# Nanobody substitutions against an H-type lectin domain-containing protein

Target, the H-type lectin domain-containing protein of Actinobaculum suis: MKQPFKAGELIRAERMNEEFQAVESRADAARDGARFSIGGLSSWANSSITIIRRGNTFTITASFTKGSPINGYNQNVAFINNAQFRPTSTIALPAVSVIAGNPAPYQAGAVIVIEASGNVHCYVEQATSAVYVMGAWLV

Starting nanobody (VHH), numbered sequentially along the chain: EVQLVESGGGVVQPGGSLRLSCVASRIKSRLLFMAWYRQTPGNQRDWLATISSRGRTFYADSVKGRFTVSRDNAKNTVYLQMNSLRPEDTALYYCRDFMRSYWGQGTLVTVSS

In silico complex, binder last:
């Protein structure tokens, strides 16, 4: 954060170096992407959500689990508490679900919904043990 | 490879309605989720609506309340009922297998007086 100039306190080279360093830091973040990681809410706490933002492009890699069967539509499984990593309108991402069973690693379809408010929801077609998504959106 | 054919596009006046259809053929595996998108020139395709094989629906904020997605699994057909159409709804409309990257050719909707 820049501080306001005061009369007689003008060290112009230091201020310019600070501004150049700030510009370089923003350019590095734009190149490498800003990372945001959270767990799920309540019983979904062992879930893992990572969003990388590069300019106006977002990528997400996430796993959702609650230690018990996941079935149907589940609201508010996670909350993106940083507005800079939210979509600008509701999006739906295709996801896969893993049905536990011996010897049935059958995967059924799932949908992850992310609202502009930051609320995250999870829908599965069949009862499952985990849901995985890798997706992207633009703002 | 699955083939998707959209139809039902046309020219309508503002406030009008259209019903789009998407017929799937050459299906080798179950179509679990089907979705509608639209595209204007120079822009990316915008997601509009998704419907699960059991009829659960999801809508983009811009069309919620005006558009309704439905499906007839026996006919492998998905529909988009578009009501209260506006000039900004003018676009090429696509259906897609939401779980896979198959696109149809699109059907053009023009909303103008």
């Amino acid at each position: 954060m820049k501080q306001p100039f005061k009369a007689g306190e003008l060290i112009r080279a230091e201020r310019m170096n600070e501004e150049f360093q700030a510009v370089e830091s923003r350019a590095d973040a734009a190149r490498d992407g800003a990372r945001f990681s959270i767990g799920g809410l309540s019983s979904w706490a062992n879930s893992s959500i990572t969003i990388i933002r590069r300019g106006n492009t977002f990528t997400i890699t996430a796993s959702f689990t609650k230690g018990s069967p996941i079935n149907g539509y589940n609201q508010n499984v996670a909350f993106i508490n940083n507005a800079q990593f939210r979509p600008t309108s509701t999006i739906a991402l295709p996801a896969v679900s893993v049905i536990a069973g011996n010897p049935a690693p059958y995967q059924a379809g799932a949908v992850i919904v992310i609202e502009a408010s930051g609320n995250v929801h999870c829908y599965v077609e069949q009862a499952t043990s985990a849901v995985y998504v890798m997706g992207a959106w633009l703002v | 490879e699955v083939q998707l054919v959209e139809s039902g596009g046309g020219v309508v006046q503002p406030g009008g309605s259209l019903r789009l259809s998407c017929v799937a053929s050459r299906i080798k595996s179950r179509l679990l989720f089907m979705a509608w998108y639209r595209q204007t020139p120079g822009n990316q395709r915008d997601w509009l609506a998704t419907i699960s094989s059991r009829g659960r629906t999801f809508y983009a904020d811009s069309v919620k309340g005006r558009f309704t997605v439905s499906r007839d699994n026996a006919k492998n057909t998905v529909y988009l009922q578009m009501n209260s159409l506006r000039p900004e709804d003018t676009a090429l409309y696509y259906c897609r297998d939401f779980m896979r990257s198959y696109w149809g050719q699109g059907t053009l909707v023009t909303v103008s007086s």

All structures and outcomes were computed predictions, and none was tested experimentally.

Variant 1. F98G was evaluated for its effect on binding, and the prediction was strongly unfavorable. In the parent sequence, here the starting nanobody, F98 of CDR3 lay against target strand residues A92, L93, P94 and V111. The variant could not be placed reliably on the target, probably because glycine left this nonpolar patch uncovered and made the loop more flexible.

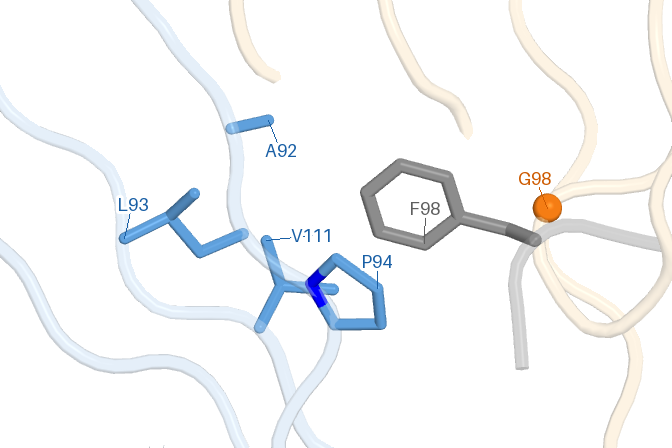
F98G beside target A92, L93, P94 and V111, with the old side chain gray, the new one orange and target residues blue. Only one of the repeated predictions is pictured each time, with dashes for its possible hydrogen bonds; the description keeps to bonds found in a majority of the models.

Variant 2. With S53Y/F98L, predicted affinity fell far below that of the parent sequence. S53 in CDR2 had hydrogen-bonded to target loop residue E125 through both backbone and side chain. Tyrosine added bulk there, while leucine offered the patch around target P94 less surface than phenylalanine. No dependable pose emerged, and either substitution could have been responsible.

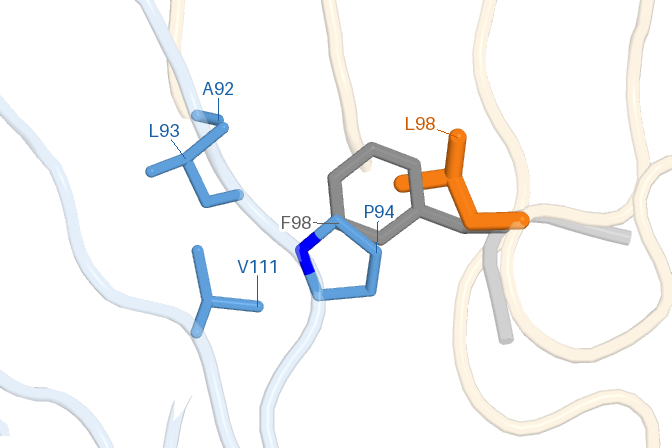
F98L with target A92, L93, P94 and V111.

Variant 3. The binder with S52Y was predicted to underperform the parent sequence by a wide margin. The small S52 of CDR2 had rested against target Y123, a strand residue. The variant's binding mode was uncertain, but a plausible explanation was a lack of room for a second ring.

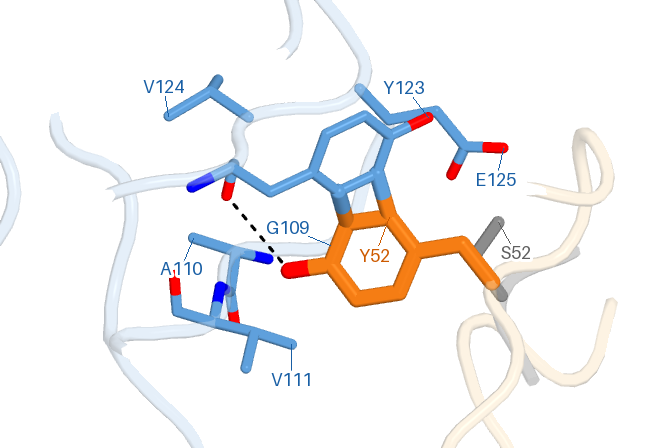
S52Y with target G109, A110, V111, Y123, V124 and E125.

Variant 4. Within the binder, S53T decreased the predicted affinity. Threonine kept a hydroxyl, yet no reliable pose showed it reproducing serine's hydrogen bonds to target E125. Its branch close to the backbone may have disturbed the local shape of CDR2.

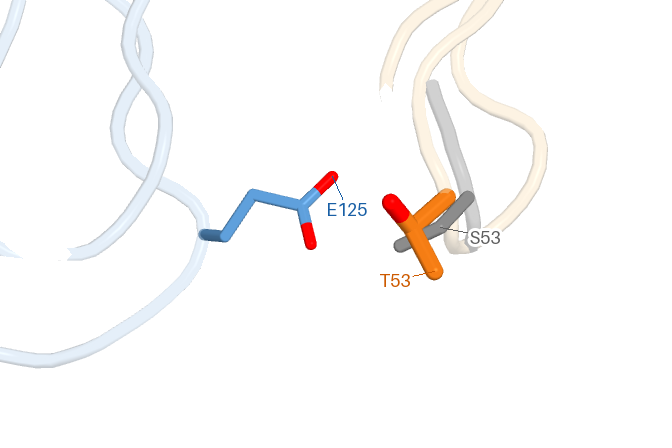
S53T next to target E125.

Variant 5. S53R was assessed as neutral for predicted binding, and the parent sequence was retained. Arginine kept the backbone hydrogen bond to target E125 but lost the side-chain one, and formed no salt bridge despite its opposite charge. This suggested that the serine hydroxyl was dispensable and that a long, flexible side chain could fit.

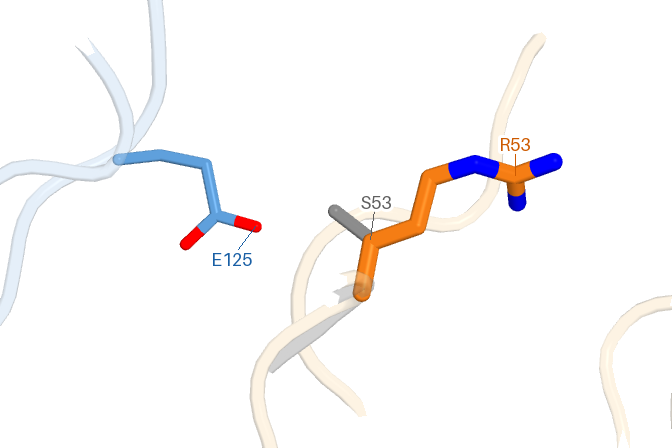
S53R next to target E125.

Variant 6. For R56W/F98I, modelled affinity was lower than for the parent sequence. R56 in CDR2 had lain against target Y73 and Y123. Tryptophan put a large, rigid group there, while isoleucine removed the CDR3 ring that had covered target A92, L93, P94 and V111. The complex was too uncertain to show which mattered more.

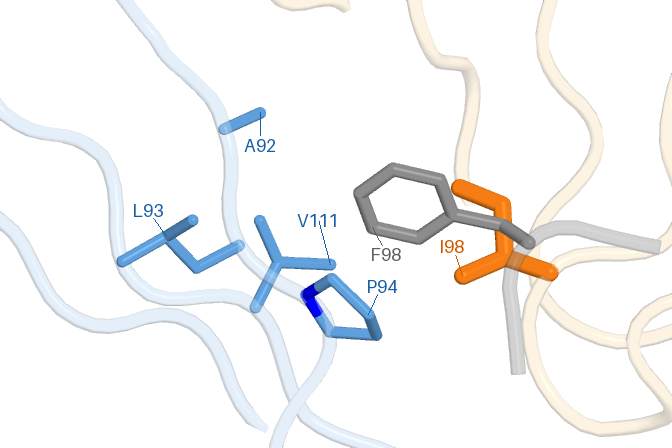
F98I with target A92, L93, P94 and V111.

Variant 7. The binder with S52N/S53G was expected to bind far more weakly than the parent sequence. The two serines had contacted target Y123 and E125, respectively, and the variant had no well-defined position on the target. Asparagine may have crowded the interface, or glycine may have loosened CDR2.

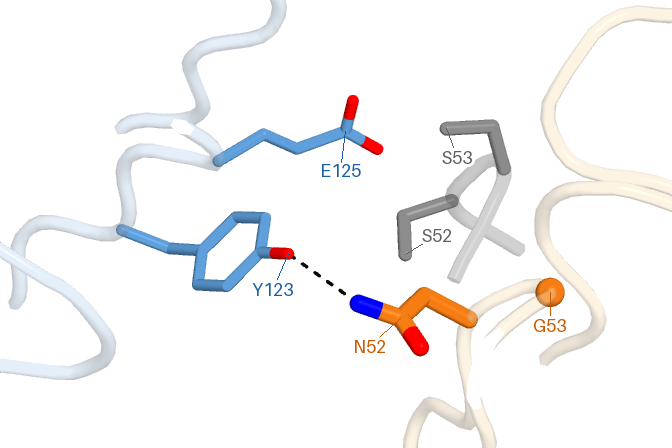
S52N/S53G with target Y123 and E125.

Variant 8. The F33Y substitution sharply decreased the binder's predicted affinity. F33 of CDR1 had nestled among target G109, A110, V111, Y123 and E125, and adding just a hydroxyl left no credible pose. The site may have had neither space nor a hydrogen-bond partner for a polar group at the ring's tip.

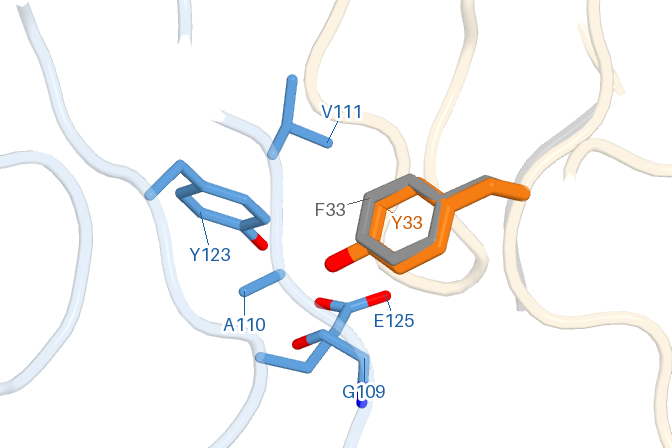
F33Y laid onto the parent's pose, with target G109, A110, V111, Y123 and E125.

Variant 9. S52L was evaluated, and the computed effect on binding was strongly unfavorable. Leucine might in principle have suited the ring of target Y123, which serine had touched, but the binder could not be positioned reliably. Together with S52Y, this pointed to a size limit that nonpolar character did not overcome.

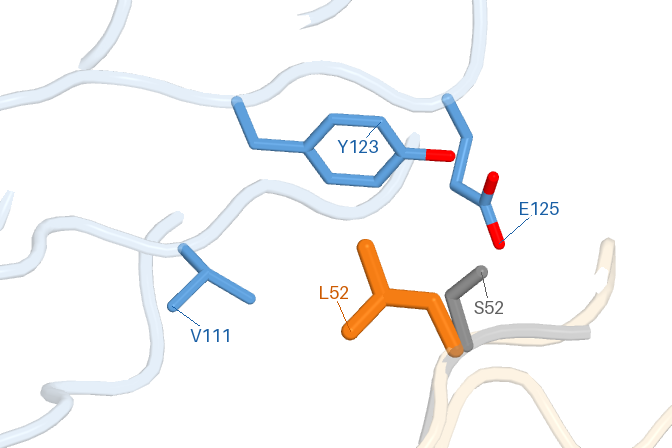
S52L laid onto the parent's pose, with target V111, Y123 and E125.

Variant 10. Relative to the parent sequence, F58L/F98S lowered the predicted affinity. F58 in CDR2 had contacted target Y73, V113 and Y123. Leucine kept that position nonpolar, whereas serine put a small polar group opposite the hydrophobic patch around target P94. The pose was unresolved. Losing F98 could have sufficed, as in variant 1, so F58L could not be judged separately.

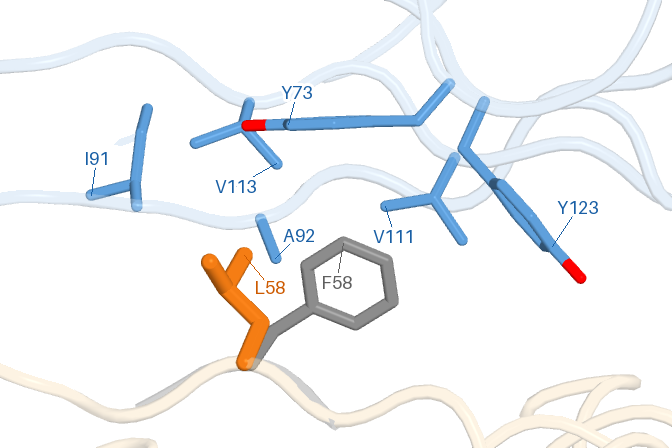
F58L laid onto the parent's pose, with target Y73, I91, A92, V111, V113 and Y123.

Variant 11. The binder with S52R/R56F fell far short of the parent sequence in predicted binding. Both original residues had touched target Y123, and R56 had also reached target Y73. No trustworthy complex was obtained. Crowding at binder position 52 would have fitted the earlier results, leaving the effect of phenylalanine at 56 unknown.

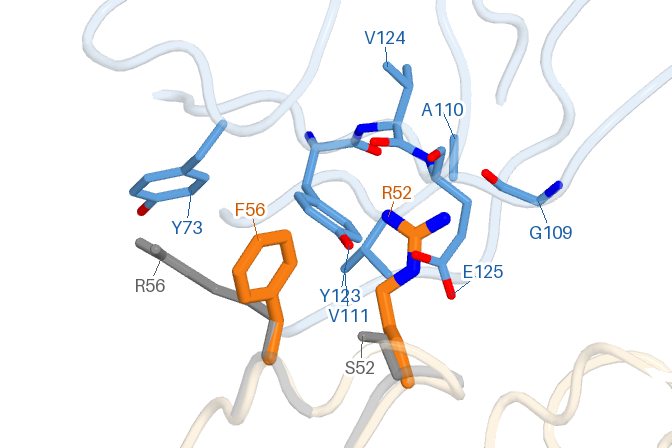
S52R/R56F laid onto the parent's pose, with target Y73, G109, A110, V111, Y123, V124 and E125.

Variant 12. Within the binder, R56Y/Y59R greatly increased the predicted affinity, and this variant became the parent sequence. Y56 lay against target Y123 but lacked arginine's contact with target Y73. R59, also in CDR2, only grazed target T90, as tyrosine had. Ring-to-ring packing may have helped, but the contacts did not explain so large a gain, and neither substitution was tried alone.

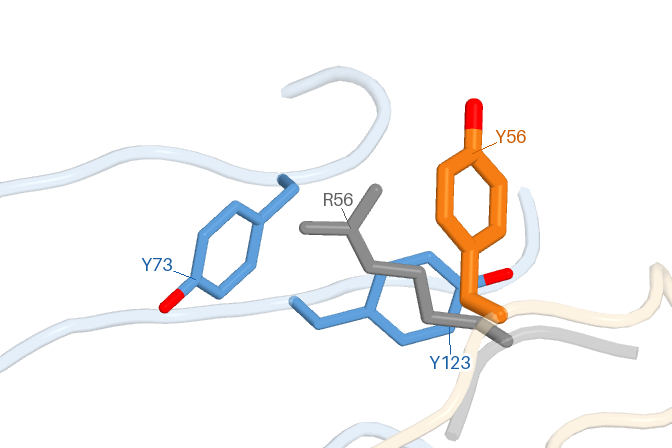
R56Y with target Y73 and Y123.

Variant 13. F58H/R59N was assessed against the new parent sequence, and the binding prediction was strongly unfavorable. F58 had covered target Y73, V111, V113 and Y123, while R59 had only brushed target T90. The variant lacked a clear binding mode. Polar histidine was probably a poor match for that hydrophobic surface, although R59N may also have contributed.

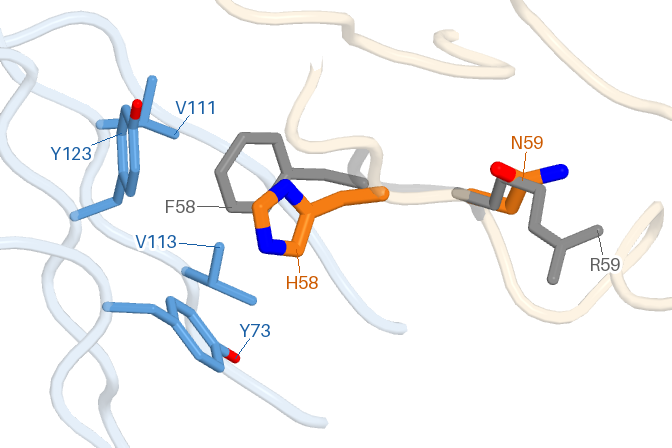
F58H/R59N laid onto the parent's pose, with target Y73, V111, V113 and Y123.

Variant 14. With F33N, modelled affinity dropped far below that of the parent sequence. A short, polar amide replaced the ring that had spanned target G109, A110, V111, Y123 and E125, and no reliable pose remained. Taken with F33Y, this implied that the site needed a sizable, wholly nonpolar side chain.

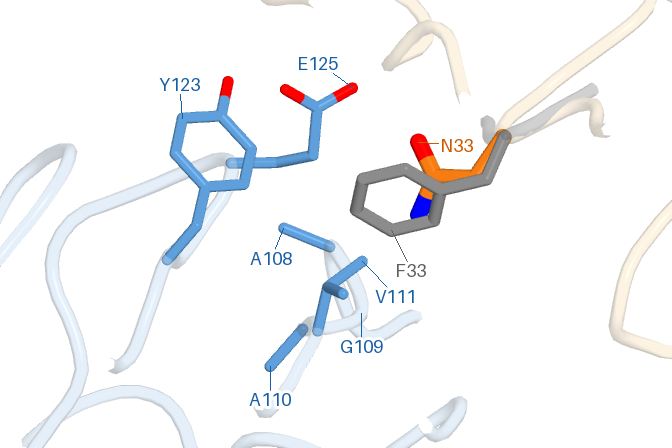
F33N laid onto the parent's pose, with target A108, G109, A110, V111, Y123 and E125.

Variant 15. The binder with F58L was predicted to outbind the parent sequence, and replaced it. Leucine kept the contacts with target Y73, V111 and Y123 and gave up V113, which framework residue W47 picked up in place of target I91. Binder Y56 reached target Y73, and binder R54 gained a backbone hydrogen bond to target E125. Meanwhile, binder F33 lost contact with E125, and binder S52 lost a hydrogen bond to Y123. The smaller, still nonpolar side chain may have let its neighbors settle more favorably.

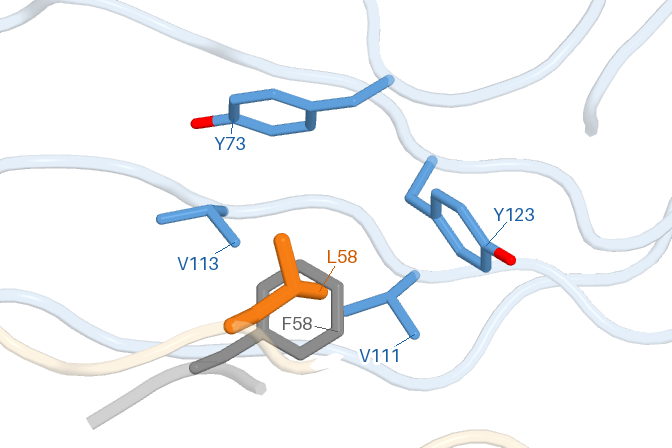
F58L with target Y73, V111, V113 and Y123.

Variant 16. The R54Y substitution greatly decreased the binder's predicted affinity. R54 in CDR2 had lain against target E125 and made two hydrogen bonds to it, one through its own backbone and one to the glutamate's backbone. Tyrosine kept the packing but neither bond, and binder F33 regained contact with E125. Losing those bonds, and a positive charge near an acidic residue, probably accounted for the drop.

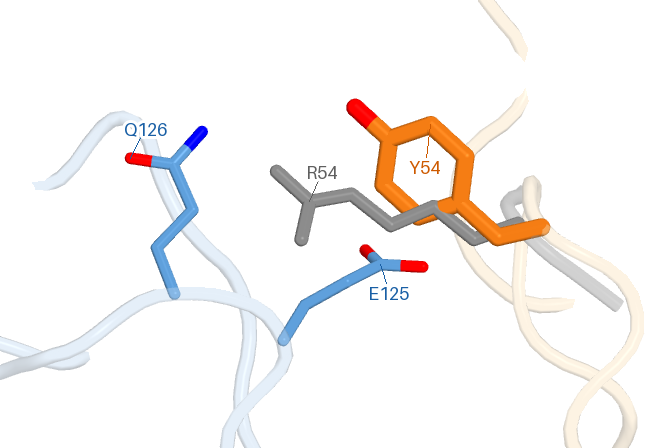
R54Y with target E125 and Q126.

Variant 17. L32N was evaluated, the predicted effect on binding was favorable, and it was carried into the parent sequence. L32 in CDR1 had only skimmed target Q107 and G109, and asparagine made no persistent target contact. Binder F33 gained target E125 and lost A110, binder S52 came against target Y123, and binder S53 lost its side-chain hydrogen bond to E125. The benefit was probably indirect, as these shifts did not clearly explain it.

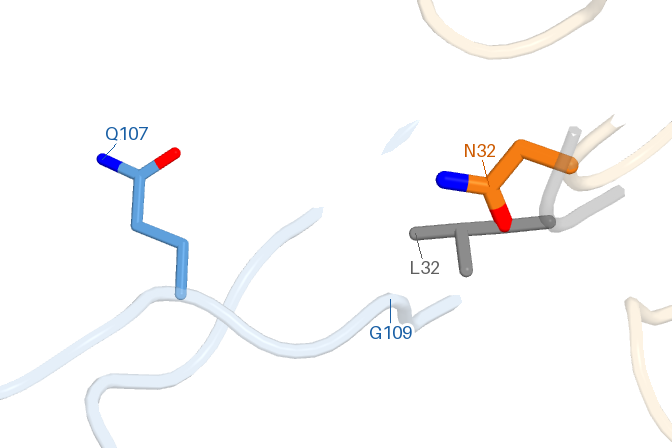
L32N with target Q107 and G109.

Variant 18. Relative to the parent sequence, F98I lowered the predicted affinity sharply. F98 had still covered target A92, L93, P94 and V111, and with isoleucine the binder could not be placed dependably. Hydrophobicity alone thus appeared insufficient here, and the broad, flat ring probably mattered.

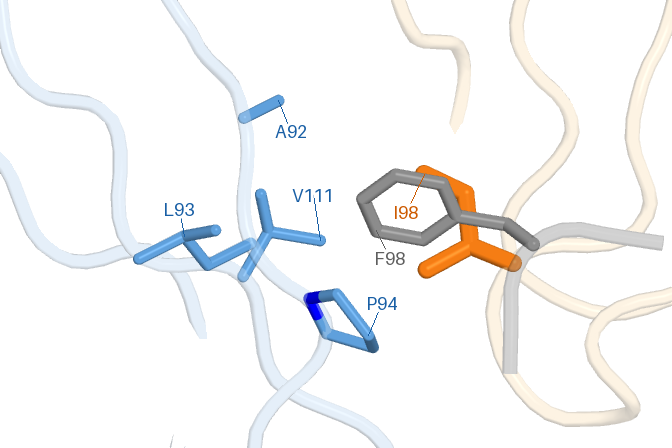
F98I with target A92, L93, P94 and V111.

The best design overall was variant 17, which carried L32N/R56Y/F58L/Y59R. It had a confidently modelled interface and was predicted to bind far better than the starting nanobody.

Final sequence: EVQLVESGGGVVQPGGSLRLSCVASRIKSRLNFMAWYRQTPGNQRDWLATISSRGYTLRADSVKGRFTVSRDNAKNTVYLQMNSLRPEDTALYYCRDFMRSYWGQGTLVTVSS

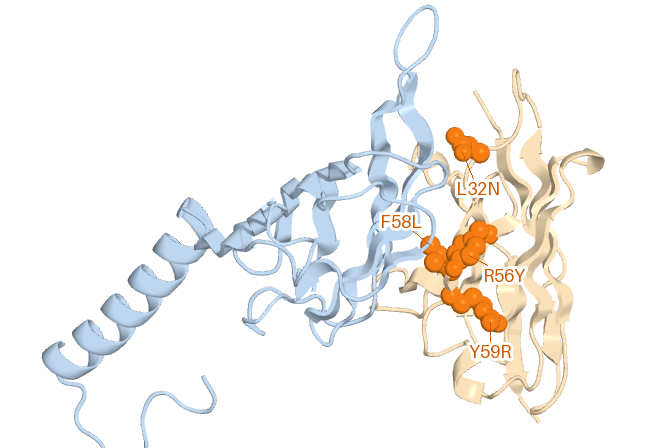
The whole final complex, with the target pale blue, the binder pale orange and side chains that differ from the start as orange spheres.

The predictions favored close nonpolar coverage of the target's strands. Phenylalanine was preferred at binder position 33, against target G109, V111, Y123 and E125, and at 98, against target A92, L93, P94 and V111. Every variant that replaced either ring fared worse. Leucine was preferred to phenylalanine at binder position 58, where it joined Y56 against target Y73 and Y123, although Y56 was only ever introduced together with R59. Binder M99, W47 and Q44 extended the interface but were never varied. Neither was binder D61, which ended up near the like-charged target E115.

At the target's E125 loop, the predictions favored hydrogen bonding from CDR2, with a small serine at binder position 52, serine or arginine at 53, and arginine at 54. At the edge of the interface, polar asparagine was preferred to leucine at 32. The substitutions to avoid, on these predictions, were larger side chains at 52, threonine at 53, tyrosine at 54, polar groups at 33 and probably 58, and loss of the ring at 98.